The binder covered a surface made mostly of loops, with several aromatic side chains among polar ones, on a putative Bacteroides lipoprotein of the rSAM/lipoprotein system. The target sequence may represent a single domain.

Target: MMVLLGFNGCSGEAPCMYGSPYALHTIKGKVENNSGSAIKGIQVICNAKNSWIKPDTLLSNQNGEFIFKSEHTFTEATYKLICKDIDGDTNGSYKNDSIEVEFKKSDLSNGKDWFEGEATKNVTIKLSENDK

Starting design: NEEDDPEDLRDLKRKMRDSMRKHLSKAFPKESGKKEGKRLGKKYLKAVKGVKDPEEGEKLYKEFVRKANAEAAKLAARQ

Here is the predicted structure of the unmutated complex.
């Protein structure tokens, strides 16, 4: 979500034009098995460390893909992505795993005014099948 | 004391201070508002020392964003 504009009941948008610094972090992910085949239906919990941003929960699609976007007050952030197999055996059975994705200030581009910039990181998460 | 805070909380407080510094600089860009920006910044820095968790941090941060924006709007209206 972009910057939300508020209204203070006086003249128009003047206080709303005094936003606050923010950055847009995008993580484009793909969940695969060790053979490189996409895994559908994997729960991906995205949590920003050392922040007040609430966790977000996503599911990998038919191509194993998910997209996480965060409008973040802090330009530097580390996100922990936790992958969980929640659909039983429907799309295979996989072990839980997690990774961290770090955004630094130097990763940002296209900043202007209150917008400190945006960055996209692409990640591939390999999940091991449960042994039976 | 921040020296006694867990590393995660110290890191959060650092980010809170850095972000508010940027906000106040953008909200009070003119010399006519410099004193007010400095006053709000000093109050904020003192209050940040007492933050114990991210929920308190968010509440404090948003409170001071509102205060700063309100003061900046008042100064702009006088010009």
């Amino acid at each position: 979500m972009m910057v939300l504009l508020g209204f203070n009941g006086c003249s128009g948008e003047a206080p709303c034009m005094y936003g606050s610094p923010y950055a847009l972090h995008t993580i484009k992910g793909k969940v695969e098995n060790n053979s490189g085949s996409a895994i559908k239906g994997i729960q991906v919990i995205c949590n920003a460390k050392n922040s007040w941003i609430k966790p977000d929960t996503l599911l990998s699609n038919q191509n194993g893909e998910f997209i996480f976007k965060s409008e973040h007050t802090f330009t530097e952030a580390t996100y922990k992505l936790i992958c969980k197999d929640i659909d039983g055996d429907t799309n295979g059975s996989y072990k839980n795993d997690s990774i961290e994705v770090e955004f630094k200030k130097s990763d940002l581009s296209n900043g202007k005014d209150w917008f400190e910039g945006e960055a996209t990181k692409n990640v591939t998460i390999k999940l091991s099948e449960n042994d039976k | 004391n921040e020296e006694d805070d867990p590393e995660d909380l110290r890191d959060l407080k650092r980010k809170m201070r850095d972000s508010m510094r940027k906000h106040l600089s953008k909200a009070f860009p003119k010399e006519s508002g410099k004193k007010e920006g400095k006053r709000l910044g000093k109050k904020y820095l003192k209050a940040v020392k007492g933050v114990k968790d991210p929920e308190e941090g968010e509440k404090l941060y948003k409170e001071f964003v509102r205060k700063a924006n309100a003061e900046a709007a008042k100064l702009a209206a006088r010009q």

This 79-residue minibinder met the target through helices 1 and 3. Each mutant was compared with the parent, meaning the best design up to that point. All structures and outcomes here were computed predictions, untested by experiment.

## Mutant 1: A76V

Binder A76, on helix 3, only grazed target Y18. The predicted effect of A76V on binding was neutral. Valine made no lasting target contact, which probably explains why its extra bulk added nothing. The parent was kept.

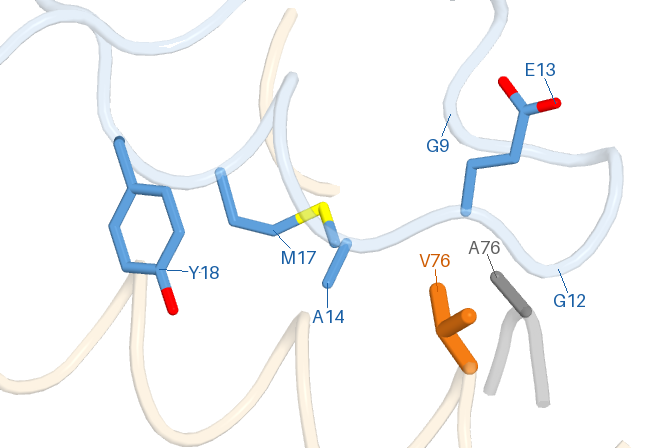
A76V near target M17 and Y18, with the old side chain gray, the new one orange and target residues blue. These views use one predicted model apiece and draw its polar contacts as dashes; the description keeps to bonds found in a majority of the models.

## Mutant 2: R14K

Binder R14, on helix 1, formed a salt bridge with target E76. R14K left the modelled hold on the target about as it was. Lysine lost the bridge, and the binder shifted, bringing its D11 and L12 against target N50. The bridge was apparently dispensable, or offset by these contacts. The parent stayed.

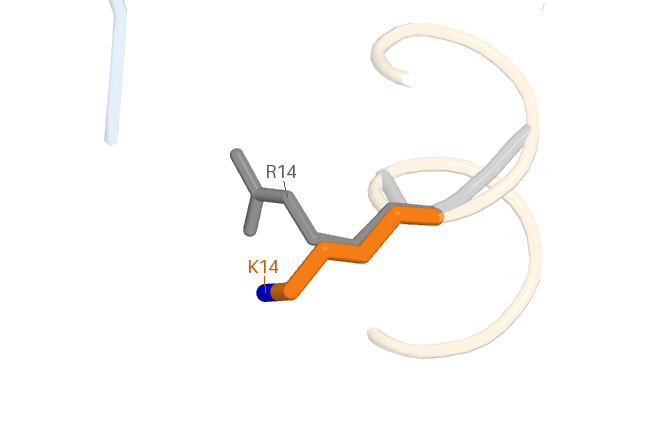
R14K, with the old binder laid onto the new pose and no target residue near enough to draw.

## Mutant 3: E58K

Binder E58, on helix 3, lay against target W52. E58K was expected to lower affinity sharply and was dropped. The mutant could not be placed reliably on the target. Charge reversal may have contributed, but no salt bridge to the target had been at stake.

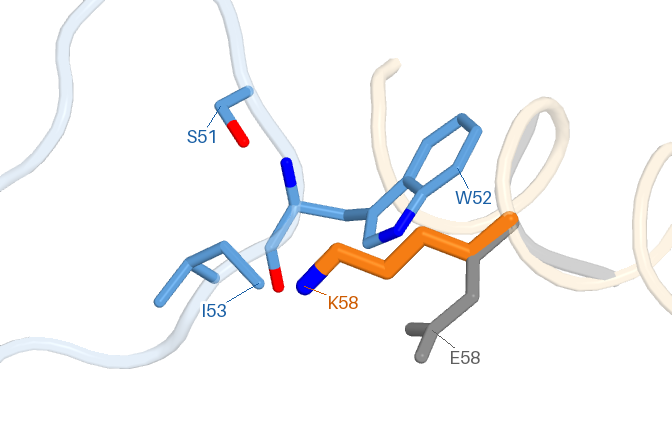
E58K laid onto the parent's pose, beside target S51, W52 and I53.

## Mutant 4: D11M

Binder D11, on helix 1, hydrogen-bonded to target N50. With D11M, predicted binding rose greatly, and the mutant became the parent. Methionine rested against N50, as binder L12 and K15 now did, while binder D8 supplied a hydrogen bond to it. A flexible nonpolar chain probably covered this asparagine better, without the cost of partly burying a charge.

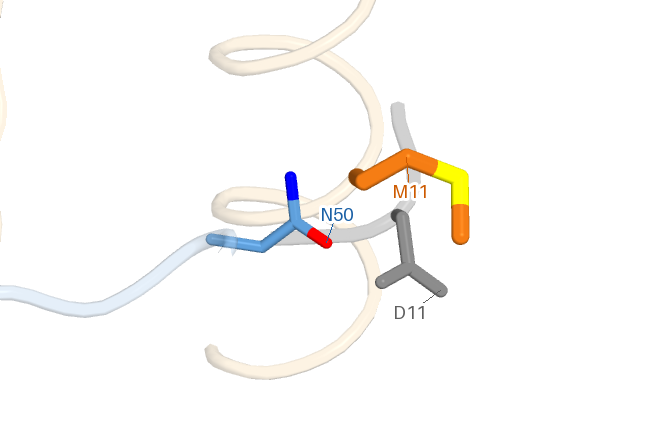
D11M beside target N50.

## Mutant 5: L12V

Binder L12, on helix 1, nestled among target N50, S51, W52 and F74. With L12V installed, the design was predicted to be a far inferior binder and was discarded. No dependable binding geometry emerged. Valine, shorter and less suited to helices, probably left this site underfilled.

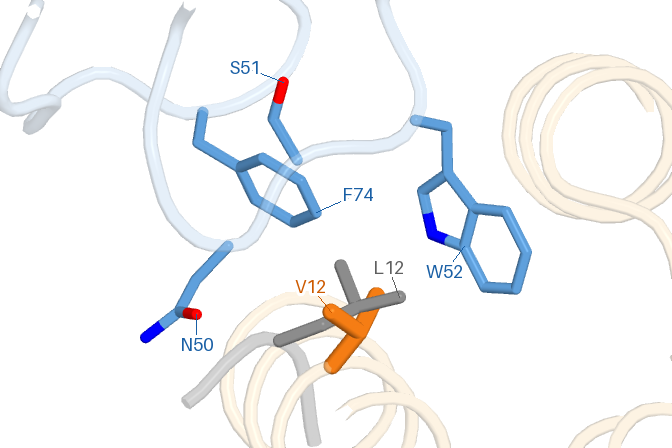
L12V among target N50, S51, W52 and F74.

## Mutant 6: Y61M

Binder Y61, on helix 3, hydrogen-bonded to target S20 and leaned on W52 and T73. Introducing Y61M greatly decreased the computed affinity, so tyrosine stayed. The mutant's placement was uncertain. Methionine kept nonpolar bulk but may have lacked the flat, rigid face that suits a neighboring tryptophan.

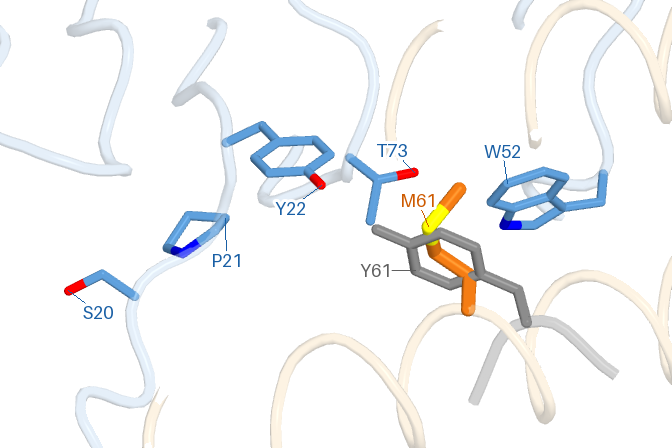
Y61M near target S20, W52 and T73.

## Mutant 7: E58I

This mutation replaced the binder glutamate beside target W52 with a branched hydrocarbon. The prediction for E58I was strongly unfavorable, and it was not kept. The complex had no trustworthy arrangement. Removing the charge without reversing it also failed, suggesting that a nonpolar surface alone could not replace glutamate.

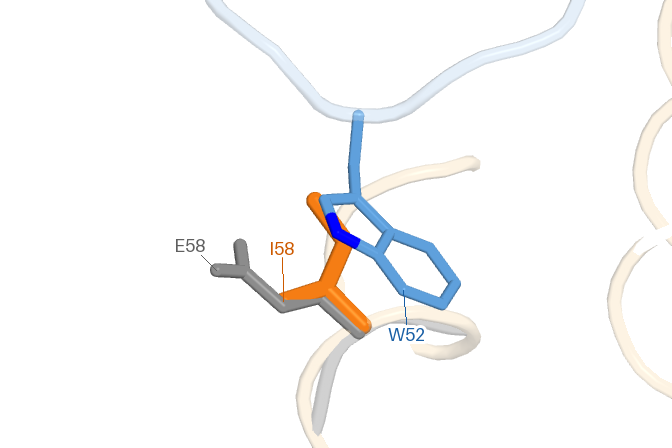
E58I laid onto the parent's pose, next to target W52.

## Mutant 8: L12F

An aromatic ring replaced the binder leucine that touched target N50, S51, W52 and F74. L12F left the predicted hold far looser and was set aside. The binder found no well-defined position. Taken with valine, this suggested a closely fitted site that phenylalanine overcrowded.

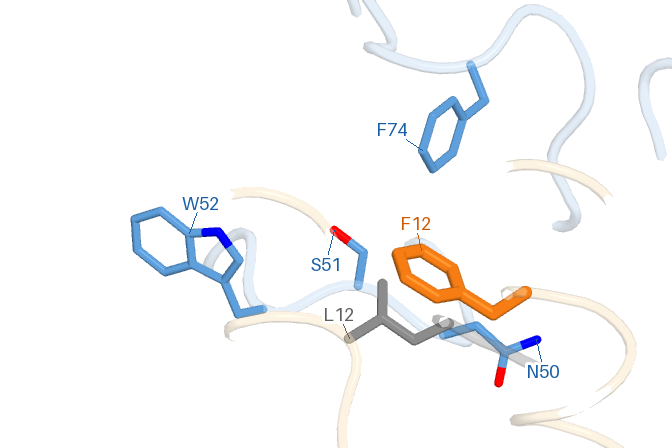
L12F among target N50, S51, W52 and F74.

## Mutant 9: M16F

Binder M16, on helix 1, rested on target W52. M16F was expected to weaken binding greatly, and methionine was retained. The modelled docking was unreliable. A rigid ring probably could not adapt to the space beside the tryptophan as a flexible chain had.

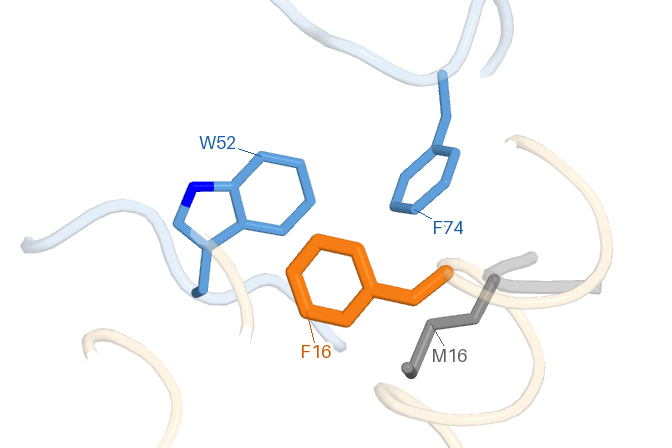
M16F near target W52 and F74.

## Mutant 10: L12P

Proline replaced binder L12 in the site formed by target N50, S51, W52 and F74. With L12P, expected binding fell far below the parent's, and the mutant was dropped. No credible complex resulted. Proline lacks leucine's reach and a backbone amide hydrogen, so it probably both underfilled the site and distorted helix 1.

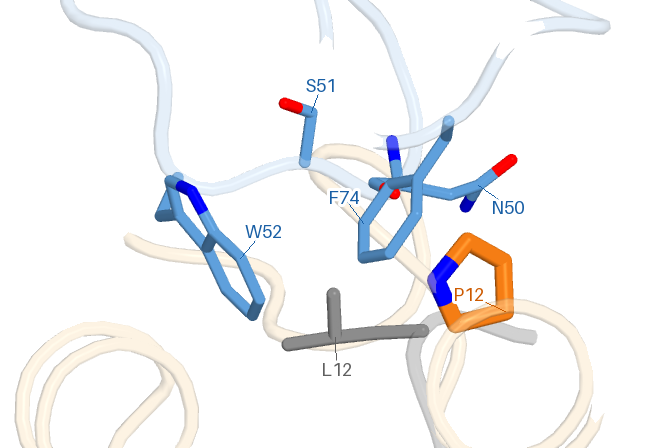
L12P laid onto the parent's pose, with target N50, S51, W52 and F74.

## Mutant 11: E58Y

Tyrosine replaced binder E58 alongside target W52. With E58Y installed, the design was predicted to bind much more weakly and was not carried forward. Its position on the target was unresolved. Cationic, aliphatic and aromatic replacements had all fared badly, suggesting that glutamate's charge or shape mattered, though its contact with W52 did not explain why.

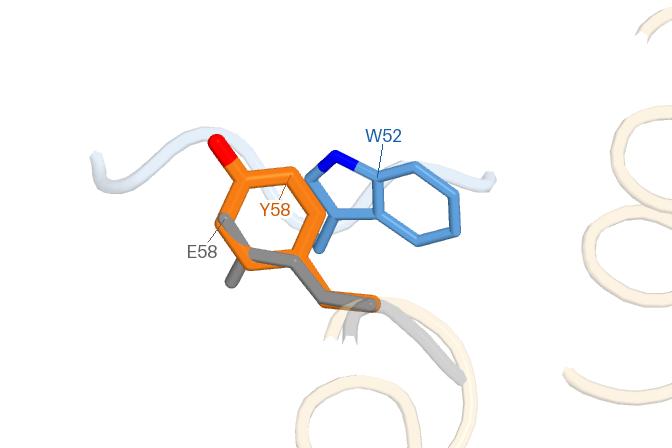
E58Y laid onto the parent's pose, beside target W52.

## Mutant 12: Y61H

Histidine replaced the binder tyrosine that touched target S20, W52 and T73. Introducing Y61H increased the predicted affinity, and this mutant became the parent. Histidine kept the W52 contact but gave up S20 and T73, while binder M16 gained target F74. Given the methionine result, a flat ring seemed more important than the hydrogen bond, and a smaller ring may have let the helices settle better.

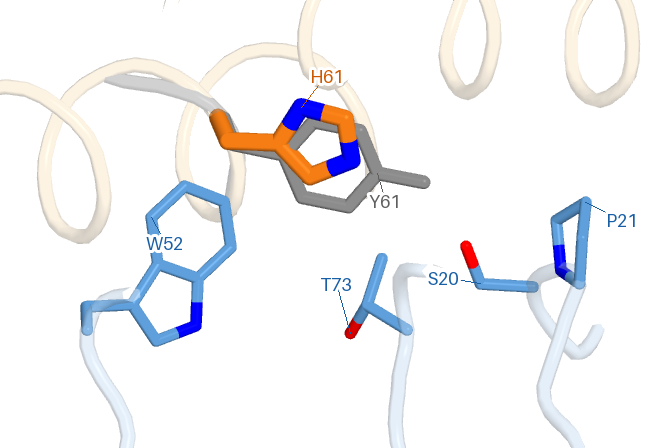
Y61H near target S20, P21, W52 and T73.

## Mutant 13: K15L

Binder K15, on helix 1, lay across target N50 and F74. K15L was computed to be very unfavorable for binding, so lysine stayed. Leucine kept only F74, the binder moved, and its A72 lost target Y18. Lysine's long chain and polar tip probably suited this mixed polar and aromatic surface better.

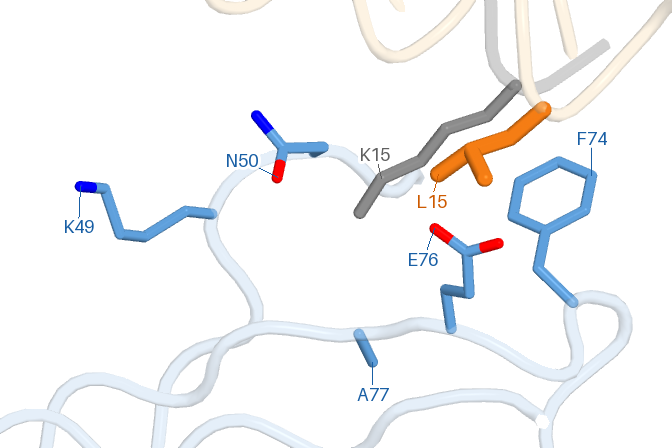
K15L near target K49, N50, F74 and E76.

## Mutant 14: K62L

Binder K62, on helix 3, had no persistent target contact. K62L left the modelled hold much looser and was discarded. Leucine made no lasting contact either, yet binder K15 lost target N50, binder K22 lost its packing against target E116, and binder N69 lost its hydrogen bond to the target G19 backbone. The effect was presumably indirect, and its cause remained unclear.

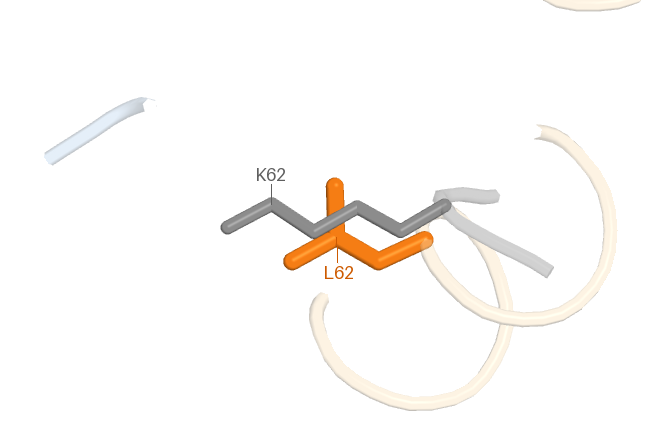
K62L, with no target residue close enough to draw.

## Mutant 15: H23Y

Binder H23, on helix 1, hydrogen-bonded to target S20 and fitted against S20, P21 and W114. H23Y was expected to lower affinity and was not adopted. Tyrosine kept the packing but lost the hydrogen bond, and the bond from binder N69 to target G19 also disappeared. The longer side chain probably could not place its polar group where this loop needed it.

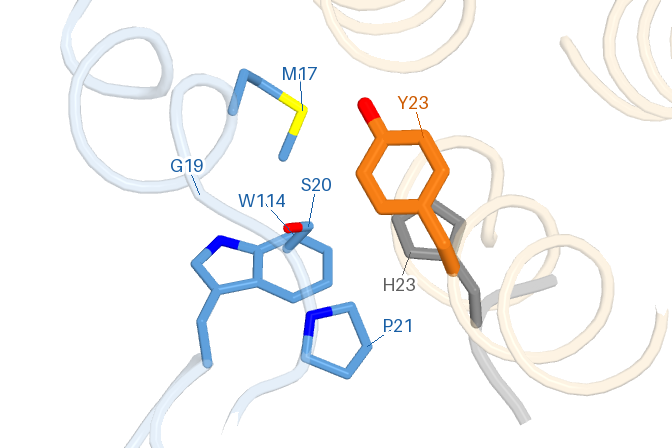
H23Y near target G19, S20, P21 and W114.

## Mutant 16: A73Y

Binder A73, on helix 3, just brushed target Y18. With A73Y, expected binding stayed about level with the parent, which was retained. Tyrosine found no steady partner, and binder A72 lost Y18. The position seemed peripheral enough to tolerate a large ring without profiting from it.

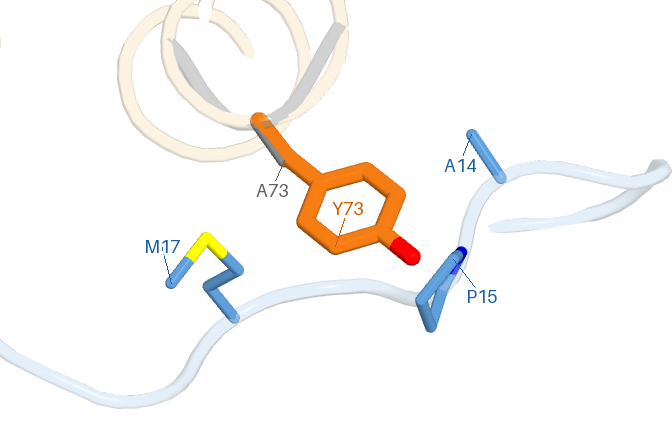
A73Y, with the old binder laid onto the new pose, near target A14, P15 and M17.

## Mutant 17: N69F

Binder N69, on helix 3, touched target Y18 and hydrogen-bonded to the G19 backbone. With N69F installed, the design was predicted to be a much poorer binder and was dropped. Phenylalanine met target W114 instead, and the binder shifted. Binder K26 took over from K22 in the salt bridge to target E116, and binder A72 lost Y18. The new packing apparently could not replace the polar anchor.

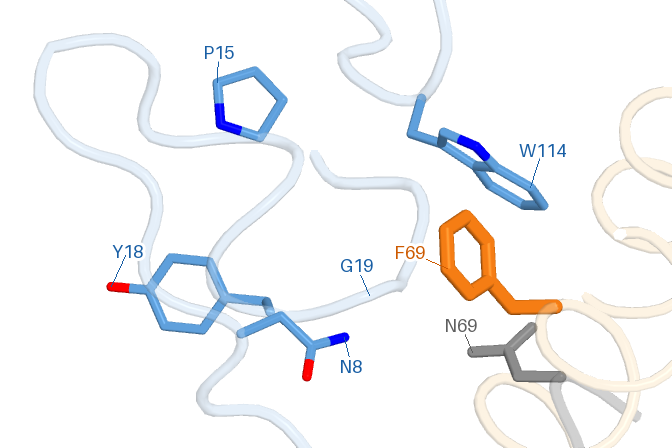
N69F near target Y18, G19 and W114.

## What the target wants

The best design was D11M+Y61H, which had a confidently modelled interface and far stronger predicted binding than the starting design.

Final design: NEEDDPEDLRMLKRKMRDSMRKHLSKAFPKESGKKEGKRLGKKYLKAVKGVKDPEEGEKLHKEFVRKANAEAAKLAARQ

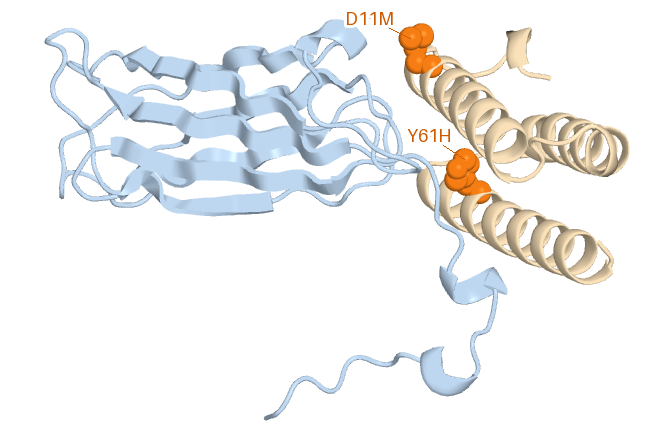
The final complex, with the target pale blue, the binder pale orange and side chains that differ from the start as orange spheres.

The predictions favored a close fit around target N50, W52 and F74. On the binder, this meant flexible methionines at 11 and 16, leucine at 12, lysine at 15, glutamate at 58 and a compact histidine ring at 61, with D8 hydrogen-bonding to target N50.

Along target Y18 to P21, they favored hydrogen-bonding side chains of modest size, namely binder H23 and N69. Binder K22 and K26 also engaged target T75, D113, W114 and E116, but were never mutated.

They disfavored larger rings at binder positions 12, 16, 23 and 69, valine or proline at 12, methionine at 61, every replacement tried at 58, and leucine for the lysines at 15 and 62, even though K62 lay off the interface. The changes tried at 14, 73 and 76 made little predicted difference.